The starting design was a helical minibinder of 91 residues, modelled against a bacterial DUF2829 domain-containing protein. All structures and binding effects described here were computed, and none was measured.

Target sequence: MPHNMGFDEALVLLKQGHKLSRVQFRDTCYISVQVPDENSKMSVPYLYMTKKIHKDTTNEKVINFPFDPSCESIFAEDWYVVDSPAF

Starting binder: SPNLTPKQRAFIERARAELREFVSRQGLSPEQEAEANRLLEDFFDALRNLDPEAAAEAAEEILLRPPFNEIGVAAADVLDDPDIDDFFAQN

Folding the sequences together gives this model.
């Protein structure tokens, strides 16, 4: 089934701990919310992206980094839930 | 730098045109847009050198720098193009 939704609905699901992506990202990455705990350097919740980089090389790895949604992403309608990420 | 075939040059120029158009849609300030396009030129230079690891590193540098995350995703998508193996193998 299609999972297309706007960022308003996507943000609700992100805050609930779901992982989301956009169709435009071609299943290469997904977005999550990091909620700080006593071991965290960041003091407030933030969005982060999880992405596989250097695919199919000896340097292949998965990285996580803070994600700043563009205006295009904020107004996009192609957000969907990632249920079983491969990475 | 290696001599590129016409097909390799066309691949790079299509990717460059598409990525520069994508940058123009991201709502960046003029200074940020110039920075994004400058970082993308490092990525295209790596493609012109037929260096897949340098291209991936250049895309990663963009990817890790807010507000350029989505531009980095788009640059990395070039390395997942169905034609990318042929692109690197033509020399």
């Amino acid at each position: 089934m299609p999972h297309n939704m706007g960022f308003d609905e996507a943000l609700v699901l992100l805050k609930q701990g779901h992982k989301l992506s956009r169709v435009q990202f071609r299943d290469t990455c997904y977005i999550s919310v990091q909620v700080p705990d006593e071991n965290s350097k960041m003091s407030v919740p933030y969005l982060y992206m999880t992405k596989k980089i250097h695919k199919d090389t000896t340097n292949e790895k998965v990285i996580n980094f803070p994600f700043d949604p563009s205006c295009e992403s904020i107004f996009a309608e192609d957000w969907y839930v990632v249920d079983s990420p491969a990475f | 730098s290696p001599n590129l075939t016409p097909k390799q040059r066309a691949f790079i120029e299509r990717a460059r045109a598409e990525l520069r158009e994508f940058v123009s849609r991201q709502g960046l300030s003029p200074e940020q847009e110039a920075e994004a396009n400058r970082l993308l030129e490092d990525f295209f230079d790596a493609l012109r050198n037929l260096d897949p690891e340098a291209a991936a590193e250049a895309a990663e540098e963009i990817l890790l720098r807010p507000p350029f995350n989505e531009i980095g995703v788009a640059a990395a998508d070039v390395l997942d193009d169905p034609d990318i193996d042929d692109f690197f193998a033509q020399n």

The binder rested mainly on its third and fourth helices. From helix 3, A56 and E60 met the target's H54, with E60 also against I53, while L63 and L64 covered the target's F65. From helix 4, N69 hydrogen-bonded to the backbone of target D68, and V73 lay against target F25, C29 and M49. Binder E70 packed against the target's F25 and F67, hydrogen-bonded to its S70 and S73, and formed a salt bridge with its R22. Binder R25 and Q26 made polar contacts with target E72. Each round compared a variant with the best design so far, called the reference.

Round 1 paired R25Y with P66Y, and the prediction was a probable impairment. R25, on helix 1, had formed a salt bridge with target E72, while P66, in a loop, had only grazed the target. The variant could not be placed reliably, so the lost charge and the loosened loop both remained possible causes.

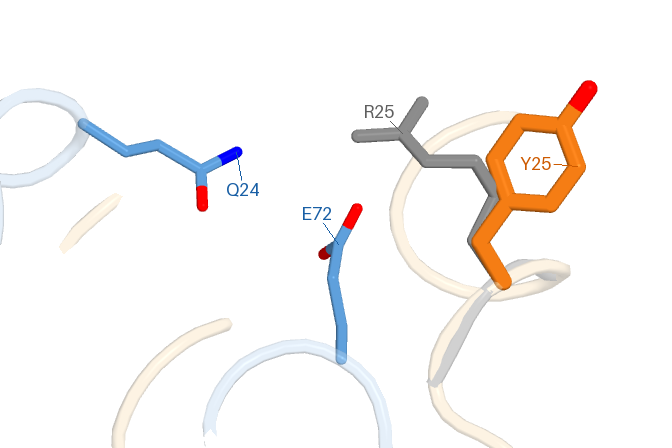
R25Y near target Q24 and E72, with the variant laid onto the earlier pose (old side chain gray, new one orange, target residues blue). Throughout, dashed lines are the polar contacts of just the one model drawn; a bond that most other predictions lack is treated as absent in the text.

In round 2, the model suggested that the R25I and E60F variant might well bind as tightly as the reference. I25 made no lasting contact. F60 left the target's I53 and H54 and packed against its Y46, N64, F65 and P66. The binder had adopted a different pose, so the tie said little about phenylalanine in the original one. The reference was retained.

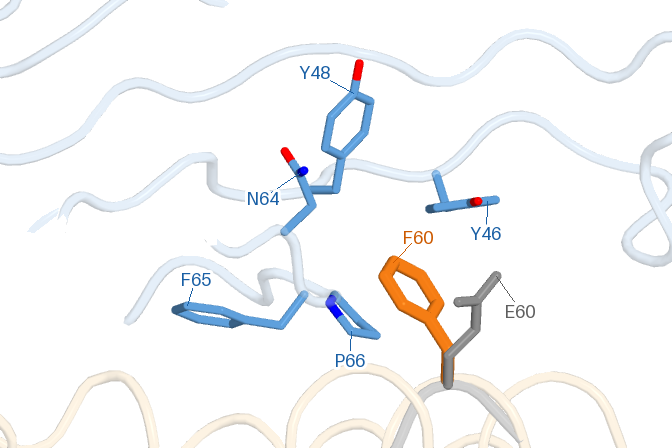
E60F with target Y46, Y48, N64, F65 and P66, the old binder laid onto the new pose.

The E57L and E70L variant of round 3 was predicted to lose affinity. No trustworthy pose emerged. Binder E57 had only brushed target H54, but leucine could supply none of E70's hydrogen bonds to the target's serines, making position 70 the likelier cause.

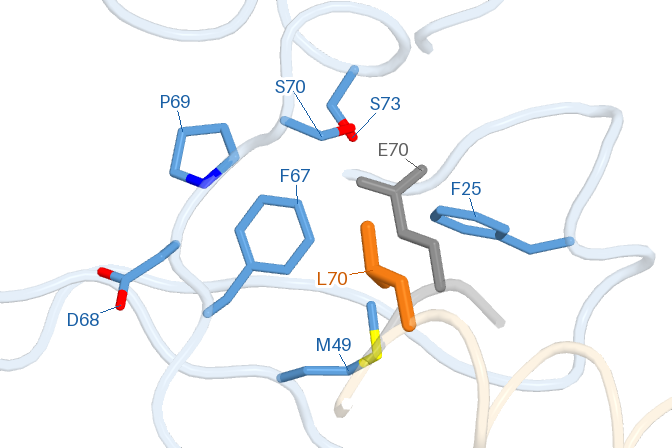
E70L among target F25, F67, S70 and S73.

Round 4 combined L64Y with D80N, and the modelled variant probably bound less strongly. Binder L64 had packed against target F65, whereas D80 had hardly reached target T28 and K55. A larger, more polar ring may have fitted poorly against F65, but no dependable pose was available to show it.

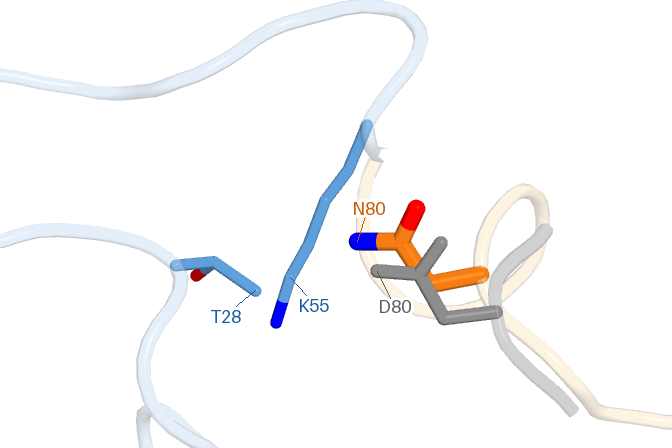
D80N beside target T28 and K55.

Introduced in round 5, P67R and A76K left the predicted affinity unchanged. Both original residues had been marginal contacts. R67 now packed against target D68 and hydrogen-bonded to it through the backbone, and K76 lay against target K51. Placing two lysines together may have offset the added packing. Neither substitution was kept.

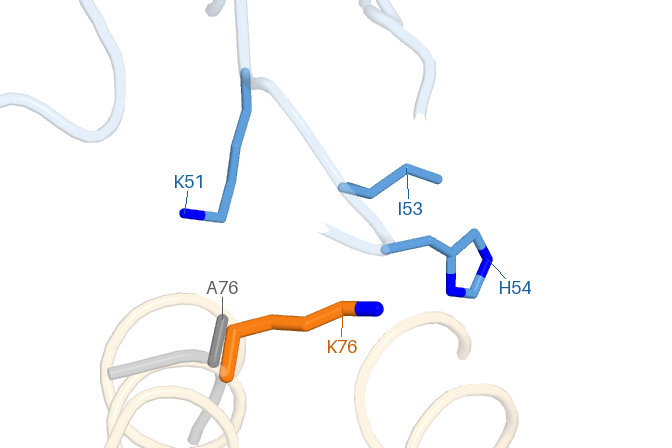
A76K beside target K51, I53 and H54.

Checked in silico, P67E with D80E in round 6 looked like a wash. E67 found no steady partner. The longer E80 reached a salt bridge with target K55, but binder Q26 lost its hydrogen bond to target S70. A new ion pair had brought no net benefit, and the reference stood.

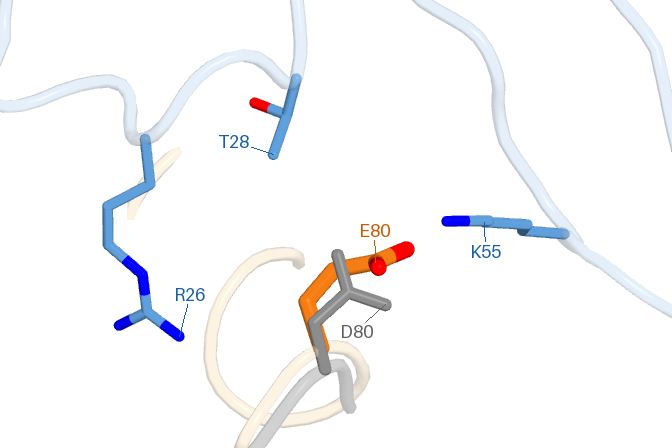
D80E near target R26, T28 and K55.

Round 7 brought F22N and E70S, with no predicted change in binding. Position 22, on helix 1, remained a faint contact with target Q24. The new serine gave up the salt bridge to target R22 and several other contacts, but still touched target F25 and hydrogen-bonded to target S73. Binder Q26 traded its bond to target E72 for a backbone bond to C71. The surviving polar link at position 70 may explain the tolerance, though the pair was not adopted.

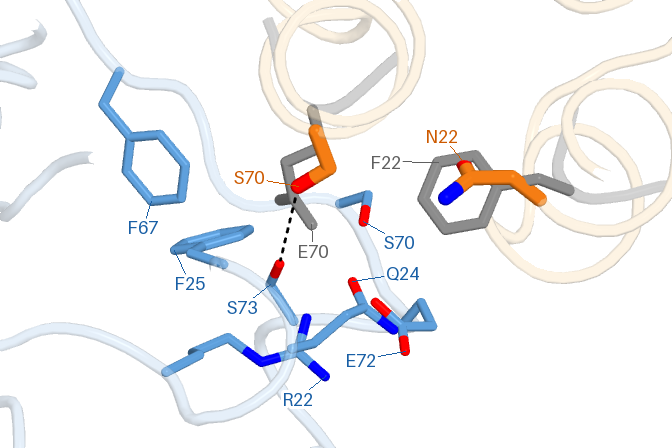
E70S and F22N with target R22, Q24, F25, S70 and S73.

The round 8 variant, Q26L with L63P, might well bind less tightly than the reference, according to the model. Leucine could not reproduce Q26's side-chain hydrogen bonding near target S70 and E72. Proline removed the leucine that had rested on target K51 and F65, and risked distorting helix 3. With the pose uncertain, either could have been responsible.

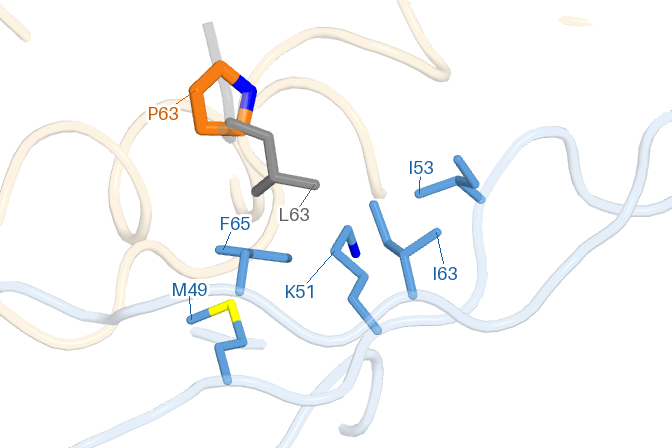
L63P near target K51 and F65, with the variant laid onto the earlier pose.

In round 9, the Q26E and E57D variant was expected to keep the affinity of the reference. E26 preserved the hydrogen bond to target S70 but put a negative charge close to target E72. D57 still only skimmed target H54. Elsewhere, binder E53 gained a hydrogen bond to H54 and binder E60 a salt bridge to target K61, perhaps balancing the repulsion. The reference stayed in place.

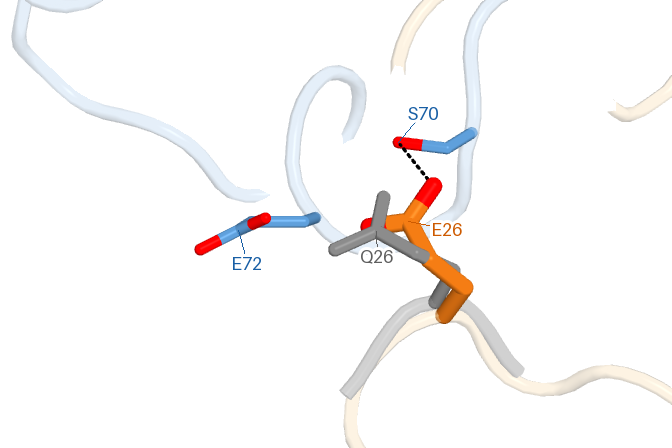
Q26E beside target S70 and E72.

With E53A and E70D, the round 10 variant probably bound less strongly in the model. Binder E53 had been peripheral, near target H54, and the complex no longer settled into a credible arrangement. Aspartate kept E70's charge with a shorter reach. Since serine had been tolerated, length alone was no explanation; a carboxylate held in the wrong place was one possibility.

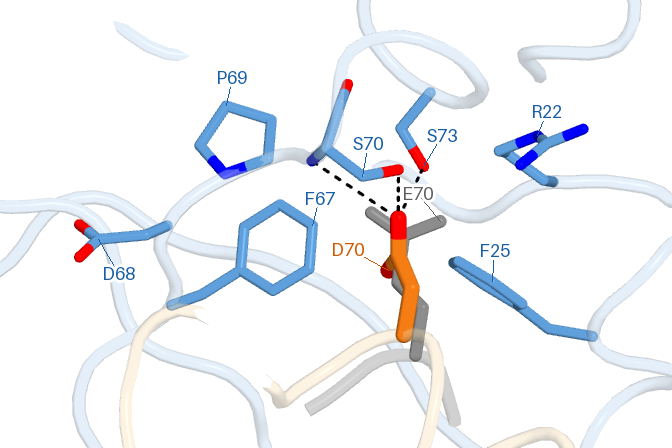
E70D among target R22, F25, F67, S70 and S73.

Introduced alone in round 11, E60R compromised the predicted affinity. The glutamate had packed against target I53 and hydrogen-bonded to H54, and the arginine variant had no reliable pose. Because uncharged phenylalanine had been accommodated in another pose, the trouble may have been a positive charge near the target's lysines, including K61.

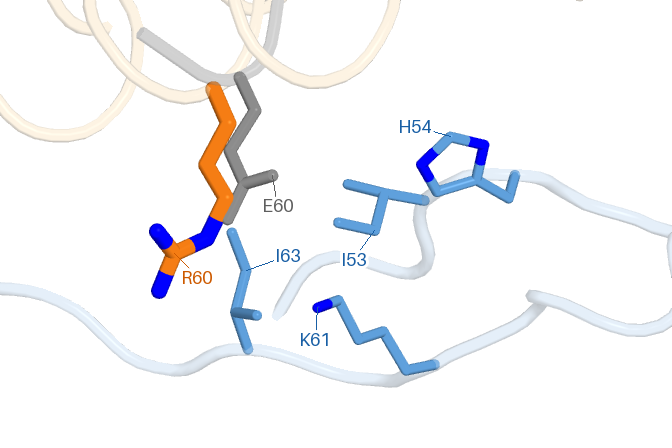
E60R near target I53, H54, K61 and I63.

Checked in silico, E57D with A76F in round 12 looked like a large upgrade. D57 remained at the fringe of target H54. On helix 4, where alanine had scarcely reached target K51, F76 packed against both K51 and I53, although binder N69 lost contact with target F65. An aromatic ring suits the hydrocarbon stem of a lysine and a neighbouring isoleucine, so F76 was the likelier contributor, though it was not tested alone. This variant became the reference.

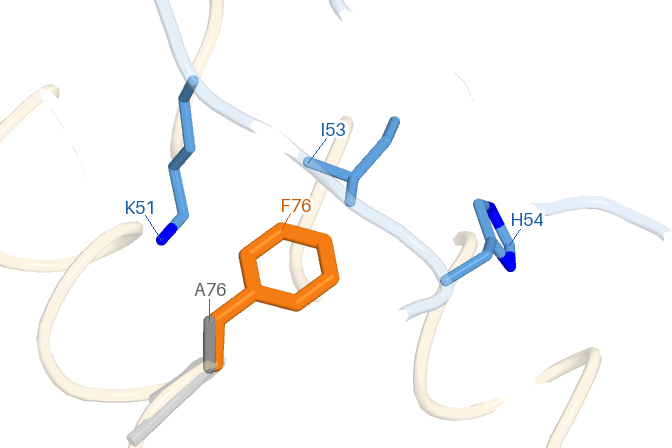
A76F beside target K51, I53 and H54.

Round 13 added A56H and P67G, and the prediction was a probable improvement. H56 extended alanine's contact with target H54 to include I53. G67 made a backbone hydrogen bond to target D68, plausibly helped by the removal of proline's ring. Binder F22 now packed against target Q24, and V73 against target K51. Losses included E70's salt bridge to target R22 and E60's packing on target I53. Both substitutions were carried forward, with their separate effects unknown.

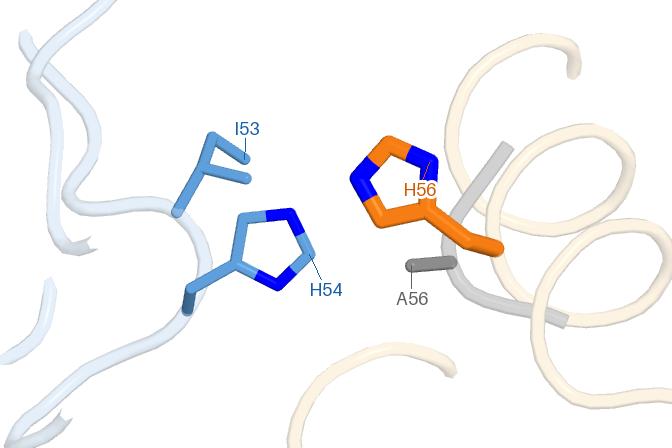
A56H beside target I53 and H54.

In round 14, the model indicated that the F76V and D80Q variant might well bind less tightly. V76 touched target K51 but lacked the ring's contact with I53, while Q80 packed against target K55. Binder H56 also slipped off I53, V73 left target F25, and D77 lost a salt bridge to target R26. Several polar contacts returned, including E70's salt bridge, but they apparently did not compensate. The reference was unchanged.

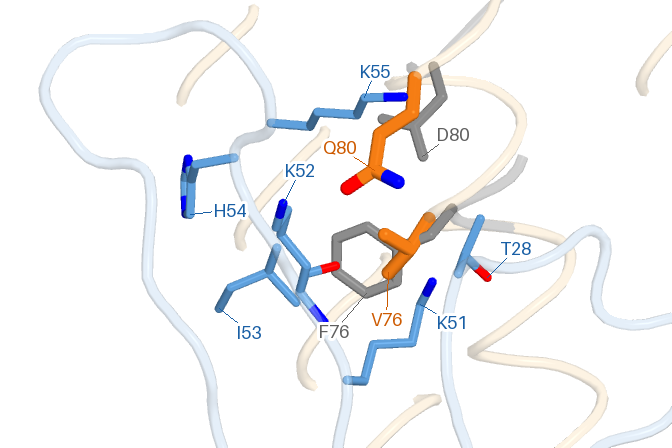
D80Q and F76V with target T28, K51, I53 and K55.

The F22L and E70M variant of round 15 was predicted to lose affinity. L22 retained little of the ring's contact with target Q24. M70 kept only the packing against target F25, shedding the hydrogen bonds to S70 and S73, and binder V73 lost contact with target F25 and K51. As with leucine earlier, a nonpolar side chain seemed ill suited to position 70, although F22L could have shared the cost.

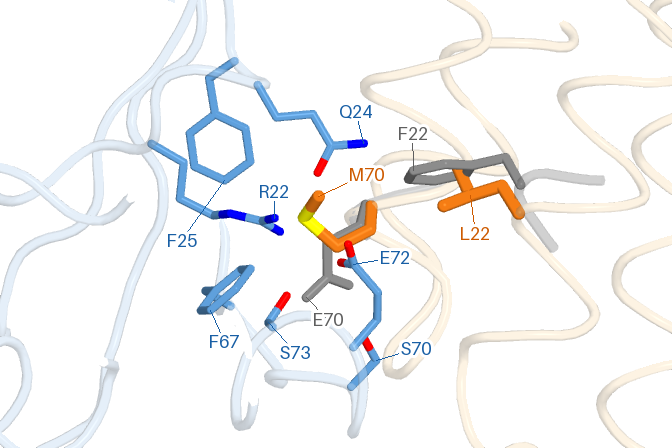
E70M and F22L with target Q24, F25, F67, S70 and S73.

Round 16 tested R25Q alone, and the modelled variant probably bound more strongly. By this stage the arginine had lost its salt bridge and only grazed target E72, as did the glutamine. The contacts did not explain the gain. R25Q joined the reference.

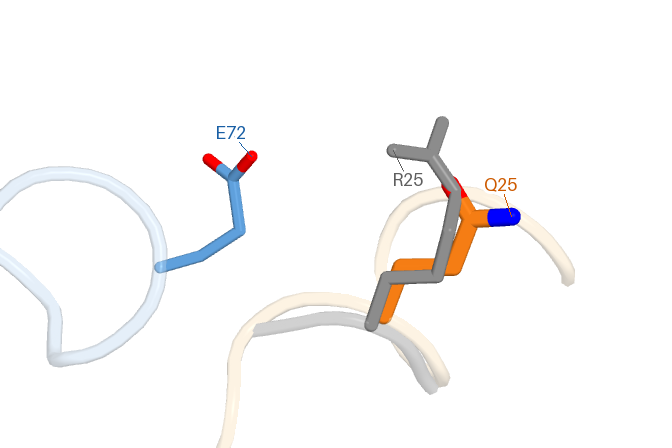
R25Q beside target E72.

Introduced in round 17, G27M and F76D improved the predicted affinity. In the loop after helix 1, M27 packed against target C71 and E72, where glycine had offered almost nothing. D76 gave up target I53 but stayed against K51 and formed a salt bridge with it. Binder E60 regained its contacts with target I53 and H54, and H56 reached target T57, while Q26 lost hydrogen bonds to target S70 and E72. Added packing and charge pairing were both plausible causes, and both substitutions were kept.

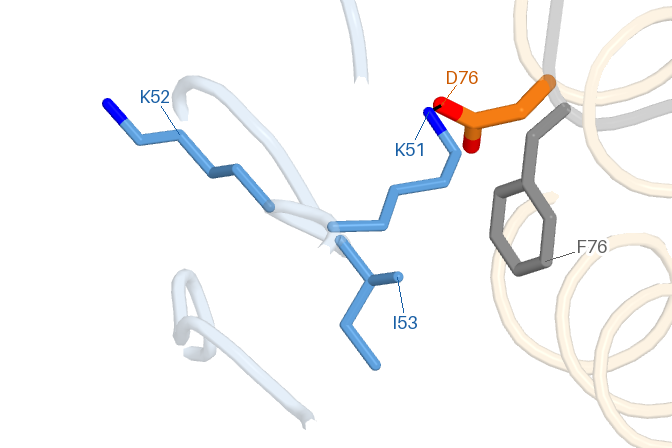
F76D beside target K51, K52 and I53.

This variant was the best overall. It carried R25Q, G27M, A56H, E57D, P67G and A76D, had a confidently modelled interface, and was predicted to bind far better than the starting design.

Final binder: SPNLTPKQRAFIERARAELREFVSQQMLSPEQEAEANRLLEDFFDALRNLDPEAAHDAAEEILLRPGFNEIGVAADDVLDDPDIDDFFAQN

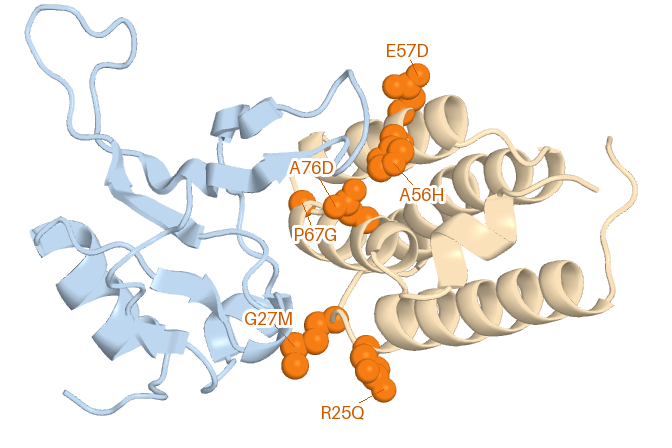
The final complex, with the target pale blue, the binder pale orange and the side chains that differ from the start shown as orange spheres.

For this target, the predictions favored a nonpolar core bordered by well-placed polar groups. Binder L63 and L64 covered target F65, and V73 lay against target F25, C29, M49 and K51. Binder position 70 suited a side chain able to hydrogen-bond to target S73, with glutamate also reaching S70. Glutamate at binder position 60 served target I53 and H54, while N69 and G67 bonded to target D68.

The predicted gains came largely with fuller contact at the edges: histidine at binder position 56 against target H54, methionine at 27 against target C71 and E72, and at 76 either an aromatic ring spanning target K51 and I53 or an acid paired with K51. Each arrived with a second substitution, so these preferences remained inferences. Only glutamine over arginine at position 25 was an isolated gain.

The clearest thing to avoid was arginine at binder position 60. On the weaker evidence of paired substitutions, the predictions also disfavored leucine, methionine or aspartate at 70, proline at 63, tyrosine at 64 and valine at 76. An extra salt bridge was no guarantee of a predicted gain, and had to be weighed against the contacts lost around it.